Client: The target is the carboxymuconolactone decarboxylase-like domain-containing protein.

Target sequence: MSNHTSPRVPYTRLAADAFKSLLATSKAVHDSSVDPTLMELVFLRVSQLNGCGYCMDMHATTLRKGGIEPRKLDTLPAWHESRFFDERERAALGWAEALTRLTDGAPSQAAFDALAPHFDEKGISDLSMGIAVINAWNRLGAGLLPPLP

Starting minibinder sequence: IGKEESPSMTTAELEAFKADLERVMAEAAKMYREAEKSGLPDPFLMHFFKLFYNELAEKRRDVIELLAQ

Co-folded model of the target and the binder:
């Protein structure tokens, strides 16, 4: 029985070409047009929705080191009701939830339309790629249990 | 390098597997250096680059041990 010091399978090596490509895609997302703090907030929220504790710890730690307001971090799961998120952040978080919760149905036109005041087509594309990428990492983290840092 | 090493592999097969591991390790190290140069290094990516490299290095050591038999 494997423990938390090794993954369930050595997927990073056995699927090394795919994993290498995921790392490269992740770097492109990191270097994209969406500001790093917003993208980290999106990554943390998606990780909460998917129950990836590994990813939650990593992204929350990054936000704390960046000096995020503690109550903003604490209320992220309830961002709808929190005063700590501006309209741009709310649009991004709403889009992130819609793209993550596909078992609830396809994202609504309204969720998509909420992006337009805050993101151009490049921004929407970069944000959407970031959301897809963190969902991939969450599945690998929650499913295959890579070693804790 | 999508396979496991095996005691039944020939020396030539083990050497090819080792070379593939070394190639991917070099690529991971390059990606790490590129990520390190970005204006705000991403700790998430830095962690997984290191984890990726270390996992490949461990397998390389196993292959070297088989070659030494």
């Amino acid at each position: 029985m494997s423990n938390h010091t090794s993954p369930r399978v050595p997927y990073t090596r056995l699927a090394a070409d795919a994993f290498k490509s995921l790392l490269a895609t992740s770097k492109a997302v990191h270097d994209s047009s969406v500001d790093p703090t917003l993208m980290e907030l999106v990554f943390l929220r998606v990780s909460q929705l998917n129950g990836c504790g590994y990813c939650m710890d990593m992204h929350a730690t990054t936000l704390r080191k960046g000096g995020i307001e503690p109550r903003k971090l604490d209320t992220l799961p309830a961002w709808h009701e929190s005063r700590f998120f501006d309209e741009r952040e709310r649009a991004a978080l709403g889009w992130a939830e819609a793209l993550t919760r596909l078992t609830d149905g396809a994202p609504s036109q309204a969720a998509f339309d909420a992006l337009a005041p805050h993101f151009d087509e490049k921004g929407i594309s970069d944000l959407s790629m970031g959301i897809a990428v963190i969902n991939a990492w969450n599945r690998l983290g929650a499913g295959l249990l890579p070693p804790l840092p | 390098i999508g396979k496991e090493e095996s005691p039944s592999m020939t020396t030539a097969e083990l050497e090819a597997f080792k070379a593939d591991l070394e190639r991917v390790m070099a690529e991971a190290a390059k990606m790490y250096r590129e990520a390190e140069k970005s204006g705000l290094p991403d700790p998430f990516l830095m962690h997984f680059f290191k984890l990726f490299y270390n996992e490949l290095a461990e397998k390389r050591r196993d292959v070297i041990e088989l070659l030494a038999q």

Consultant: All structures and binding outcomes discussed here are computed predictions, not measurements.

Client: Evaluate the effect on affinity of mutating binder Pro41 to Ile and Leu51 to Asn. Pro41, in a loop, grazes target His30, and Leu51, in helix 2, rests on target Pro147.

Consultant: Predicted affinity decreases, so the starting design remains the reference, meaning the best so far. The variant has no reliable placement on the target. Losing proline's rigidity or leucine's hydrophobic contact could be responsible.

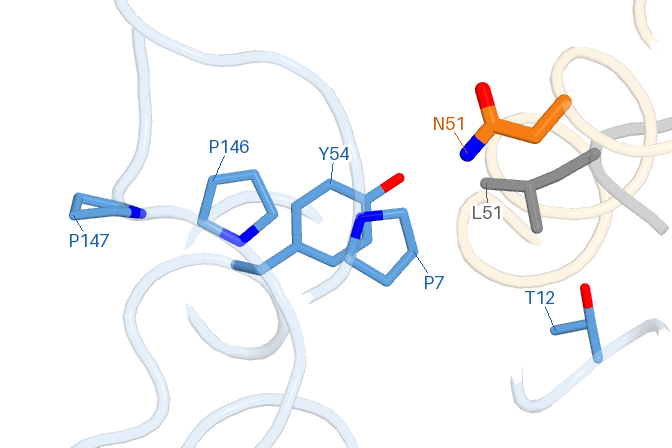
Leu51 to Asn, with the old side chain gray, the new one orange, and target residues including Thr12, Tyr54 and Pro147 blue. Throughout, dashed lines are the polar contacts of just the one model drawn; only those that persist from model to model count as bonds in the text.

Client: Binder Glu27, in helix 1, forms a salt bridge with target Lys20, while Phe44, in helix 2, lies against target Met58, His59 and Trp137. Is Glu27 to Trp with Phe44 to Tyr harmful or helpful?

Consultant: Harmful, the predictions suggest, and the reference stands. No trustworthy binding arrangement emerges. The cost may come from removing the salt bridge, burying a hydroxyl, or both.

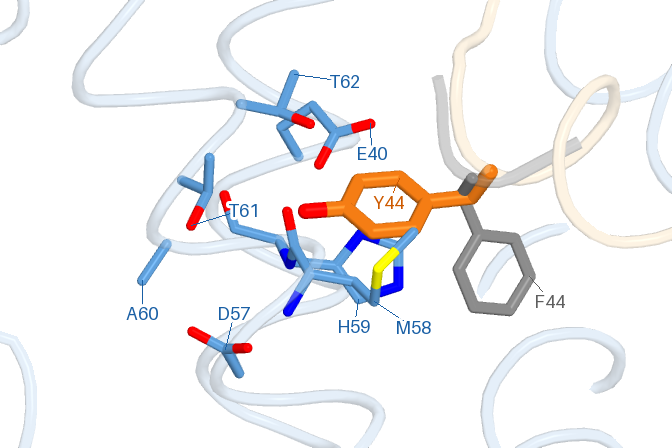
Phe44 to Tyr, overlaid on the earlier design's pose, near target Met58, His59 and Thr62.

Client: Does Phe48 to Gln weaken or strengthen binding? This helix 2 ring contacts target Phe19, Tyr54 and Trp137.

Consultant: It strengthens predicted binding, and this variant becomes the reference. Gln48 still meets target Trp137, adds Leu23 and hydrogen bonds to Tyr54. Aromatic as the pocket is, its tyrosine seems to reward a polar partner.

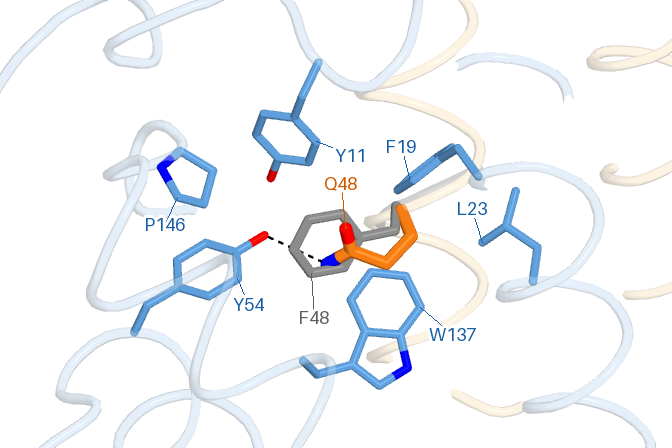
Phe48 to Gln among target Phe19, Leu23, Tyr54 and Trp137.

Client: Evaluate Ala35 to Val, at a helix 1 position with no consistent target contact.

Consultant: Modelled affinity increases, and Val35 is carried forward. It reaches target Lys27 and His30, plausibly filling space that alanine leaves empty. The binder also shifts, gaining a salt bridge from its Glu34 to target Lys27 while its N-terminus loses bonds to target Arg13, so the effect may extend beyond local packing.

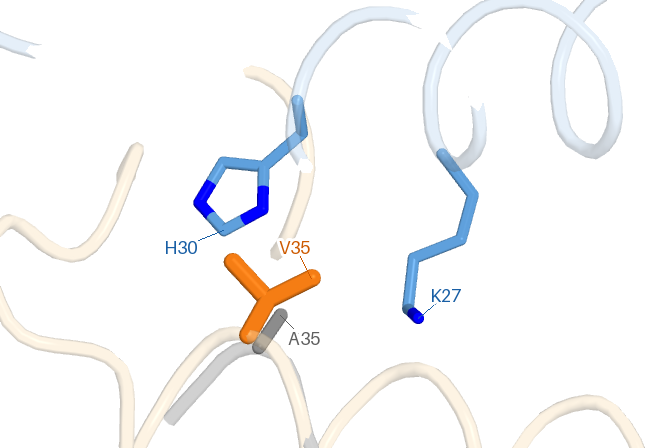
Ala35 to Val beside target Lys27 and His30, with the old binder overlaid on the new pose.

Client: Is Asp42 to Ser harmful or helpful? This binder loop residue sits near target Glu40, which is also negative.

Consultant: Neither, going by the predictions, so the reference keeps Asp42. Serine only skims target His30 and Glu40. Any relief from repulsion may be offset elsewhere, since binder Ser38 loses its hydrogen bond to target His30.

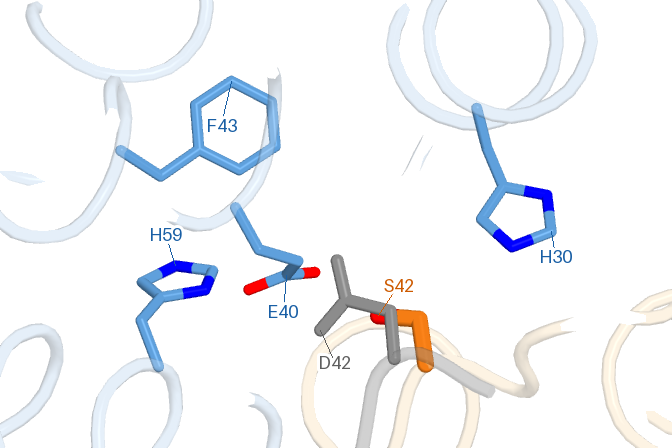
Asp42 to Ser near target His30, Glu40, Phe43 and His59.

Client: In helix 2, Phe49 contacts target Leu23 and Lys27, while Glu55 touches target Thr12 and Arg13 and hydrogen bonds to the threonine. Does Phe49 to Ile with Glu55 to Ala weaken or strengthen binding?

Consultant: The pair strengthens computed binding, and both mutations enter the reference. Ile49 retains target Leu23, and Ala55 touches target Thr12 and Arg13 without the hydrogen bond. The backbone of binder Ile1 and Gly2 gains hydrogen bonds to target Asp17. Smaller side chains may let the helix settle better, but neither mutation can be credited alone.

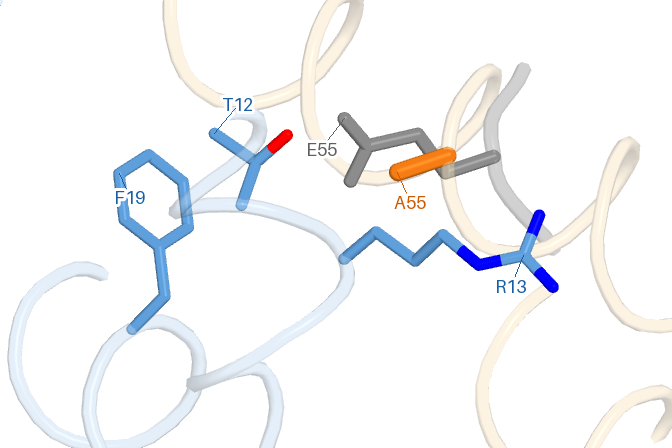
Glu55 to Ala beside target Thr12, Arg13 and Phe19.

Client: Evaluate Pro41 to Ser with Phe44 to Trp. The loop proline now brushes target Thr62, and Phe44 nestles among target Tyr54, Cys55, Met58, His59 and Trp137.

Consultant: Expected affinity decreases, leaving the reference unchanged. Ser41 makes only glancing contacts, Trp44 loses target Tyr54 and Cys55, and binder His47 loses a hydrogen bond to the backbone of target Pro147. The larger ring may fit poorly, though a looser loop could also contribute.

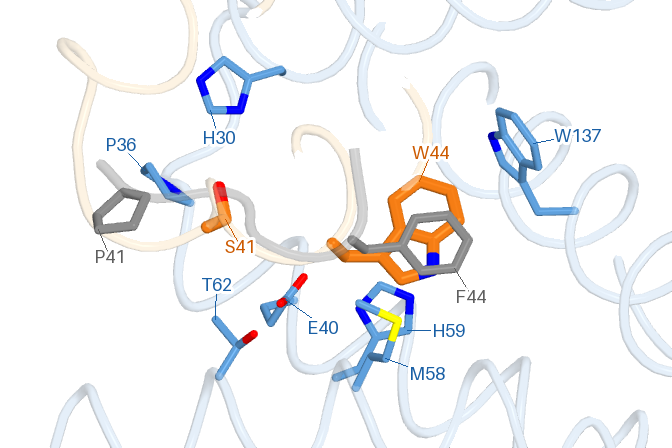
Phe44 to Trp and Pro41 to Ser, with target His30, Met58, His59, Thr62 and Trp137.

Client: Is Glu34 to Leu harmful or helpful? This helix 1 glutamate forms the salt bridge with target Lys27.

Consultant: Harmful, as modelled, so Glu34 stays. Leucine lies against target Lys27 but cannot pair with its charge, which suggests that the charge is what makes glutamate useful here.

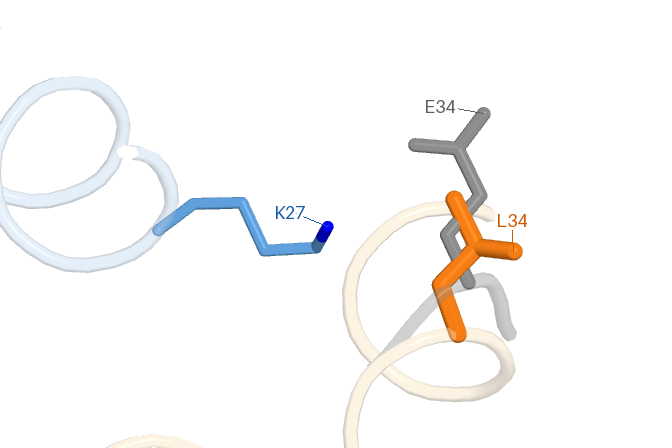
Glu34 to Leu next to target Lys27.

Client: Does Val35 to Gln with Phe44 to Ser weaken or strengthen binding? Val35 leans on target Lys27 and His30, and Phe44 fills the target pocket around Met58 and Trp137.

Consultant: It greatly weakens predicted binding, and the reference holds. Gln35 hardly reaches target His30, and Ser44 keeps only target Met58. Losing nonpolar packing on both helices is the likely cause, with each mutation's share unknown.

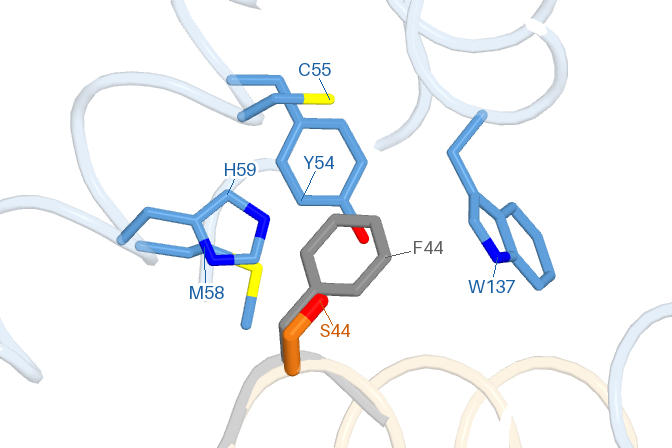
Phe44 to Ser among target Tyr54, Cys55, Met58, His59 and Trp137.

Client: Evaluate Ile49 to Leu, where helix 2 meets target Leu23.

Consultant: Computed affinity decreases, so Ile49 is retained. Leucine touches the same target residue, and the contacts do not explain the difference. Isoleucine's branching may simply fit better.

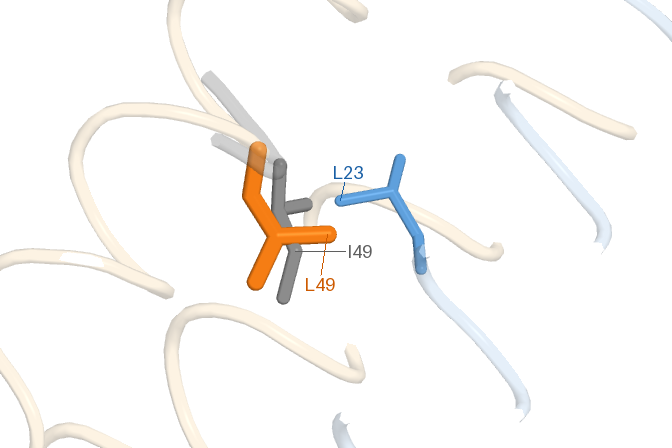
Ile49 to Leu against target Leu23.

Client: Is Leu45 to His harmful or helpful? This helix 2 leucine sits against target Ser26 and Lys27.

Consultant: Very harmful, by prediction, and the reference keeps Leu45. Histidine preserves both contacts and adds a hydrogen bond to the backbone of target Leu23, while binder His47 loses touch with target Met58. The new bond probably cannot repay the cost of putting a flat, polar ring in leucine's place.

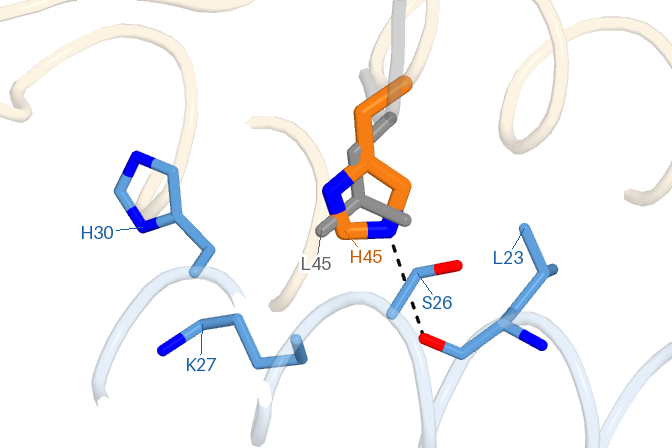
Leu45 to His near target Leu23, Ser26, Lys27 and His30.

Client: Does Leu45 to Ile with Ile49 to His weaken or strengthen binding? Leu45 contacts target Ser26 and Lys27, and Ile49 covers target Leu23.

Consultant: Modelled binding weakens sharply, so neither mutation is kept. Ile45 holds target Ser26 but loses Lys27, His49 still meets target Leu23, and the binder's N-terminus trades target Asp17 for Arg13. Altered branching at 45 and a polar ring facing a hydrophobic partner at 49 are both plausible causes.

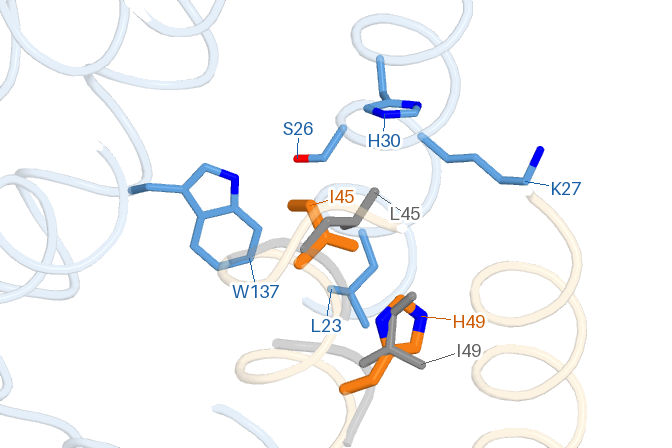
Leu45 to Ile and Ile49 to His, with target Leu23, Ser26, Lys27, His30 and Trp137.

Client: Evaluate Lys59 to Met. This helix 2 lysine lies against target Arg13, bringing positive charges together.

Consultant: There is no discernible effect on predicted affinity, and the reference is unchanged. Methionine keeps the contact without the repulsion, but the binder's N-terminal loop loses its hydrogen bonds to target Asp17 and a salt bridge to target Arg13. These effects may cancel.

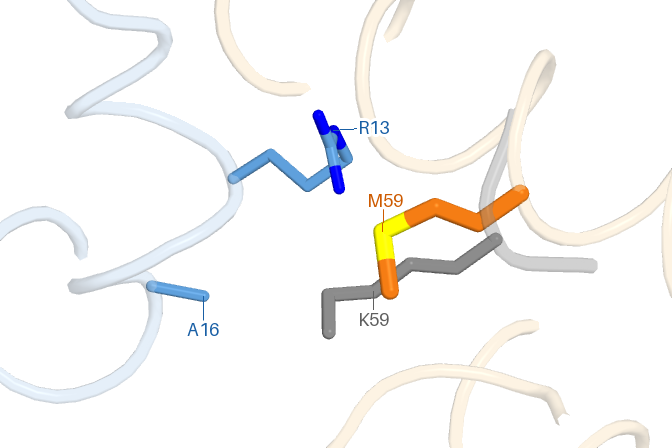
Lys59 to Met beside target Arg13 and Ala16.

Client: Is Leu45 to Glu with Leu51 to Phe harmful or helpful? The first leucine touches target Ser26 and Lys27, the second target Pro147.

Consultant: Severely harmful in the predictions, so both leucines stay. The variant cannot be placed with confidence, leaving its contacts unknown. Burying a charge at 45 could be costly, though extra bulk at 51 may matter too.

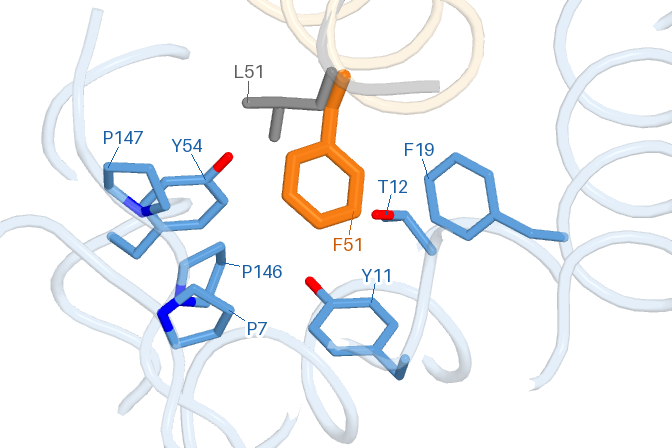
Leu51 to Phe, overlaid on the earlier design's pose, near target Thr12, Tyr54 and Pro147.

Client: Does Gln48 to Ile weaken or strengthen binding? The glutamine hydrogen bonds to target Tyr54 and rests on target Trp137.

Consultant: It weakens expected binding, and Gln48 remains. Isoleucine contacts target Leu23 and Trp137 but cannot make the hydrogen bond, and binder His47 loses its hold on target Pro147 and Pro149. With both phenylalanine and isoleucine trailing glutamine, the polar link looks valuable.

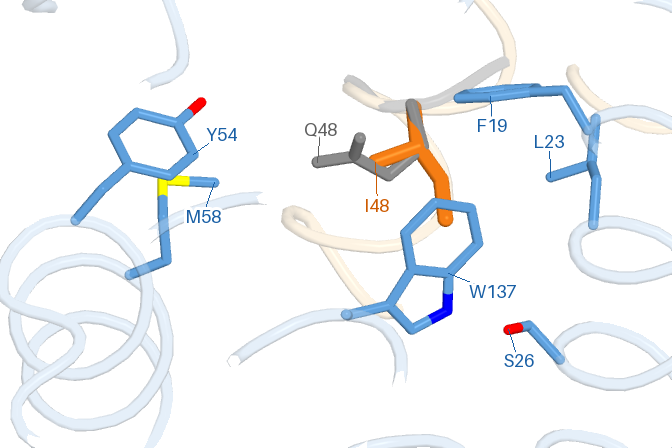
Gln48 to Ile among target Phe19, Leu23, Tyr54 and Trp137.

Client: Evaluate Pro43 to Val. This proline opens helix 2 and only just reaches target Thr62.

Consultant: Predicted affinity increases, making this variant the reference. Val43 fits against target Met58, Thr61 and Thr62, with a backbone hydrogen bond to Thr62. Nearby, binder Leu40 gains contacts with target His30, Thr37 and Glu40. Broader packing probably helps, as may the backbone NH that proline lacks.

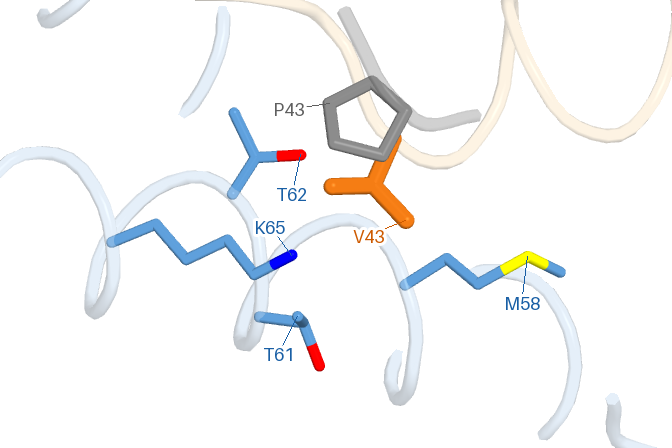
Pro43 to Val near target Met58, Thr61, Thr62 and Lys65.

Client: Is Phe52 to Asp harmful or helpful? This helix 2 ring spans target Thr12, Ala16, Phe19, Lys20 and Leu23.

Consultant: Highly harmful, as computed, so the reference keeps Phe52. No dependable complex is predicted. A short, charged side chain presumably cannot replace a broad ring on this largely nonpolar patch.

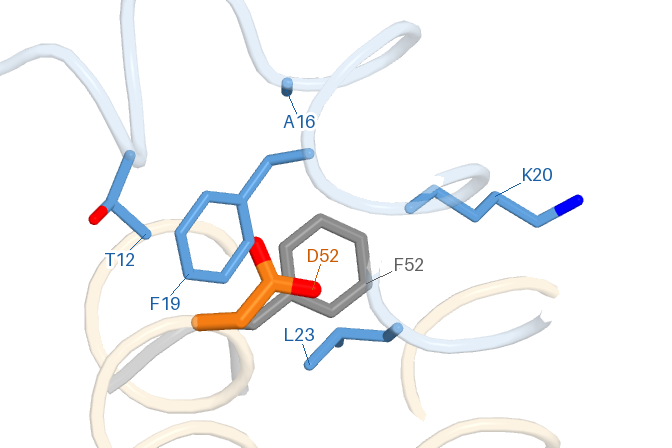
Phe52 to Asp, overlaid on the earlier design's pose, with target Thr12, Ala16, Phe19, Lys20 and Leu23.

Client: Which design ranks best overall?

Consultant: The one combining Ala35 to Val, Pro43 to Val, Phe48 to Gln, Phe49 to Ile and Glu55 to Ala. It is predicted to bind far better than the start, and its interface is modelled with confidence.

Its sequence is: IGKEESPSMTTAELEAFKADLERVMAEAAKMYREVEKSGLPDVFLMHQIKLFYNALAEKRRDVIELLAQ

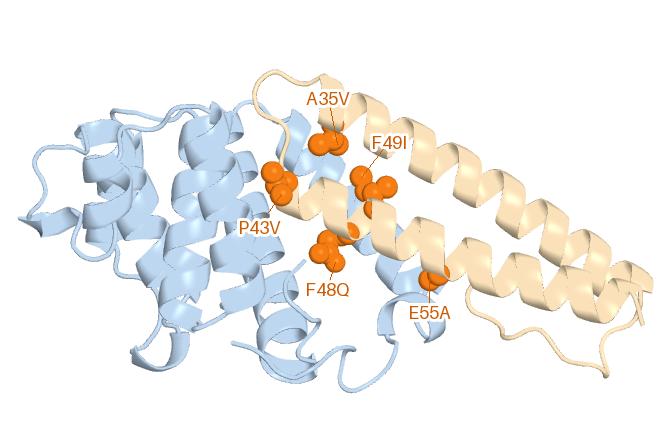
The whole final complex, with the target pale blue, the binder pale orange, and side chains that differ from the start as orange spheres.

Client: What does this target want from a binder?

Consultant: The predictions favor a closely fitted, mostly hydrophobic face on helix 2. Single mutations make the strongest case for Phe52, on the target patch around Phe19, and Leu45, beside target Ser26. They also favor isoleucine over leucine at 49, against target Leu23, and Val43 near target Thr62. Phe44 appears to anchor the target pocket around Met58 and Trp137, although every replacement there comes with a second mutation. A small Ala55 is compatible, with its own contribution unresolved.

The favored polar side chains have specific partners: binder Gln48 with target Tyr54, and binder Glu34 with target Lys27. Next to that salt bridge, helix 1 benefits from a compact, nonpolar Val35 against target Lys27 and His30.

The predictions argue against histidine at 45, aspartate at 52 and hydrophobic replacements for Gln48 or Glu34. Paired mutations suggest also avoiding a charge at 45, a polar ring at 49 and changes of size at 44. Removing like charges at binder positions 42 and 59 brings no predicted gain, so the priority is well-shaped nonpolar packing with a few well-matched polar contacts.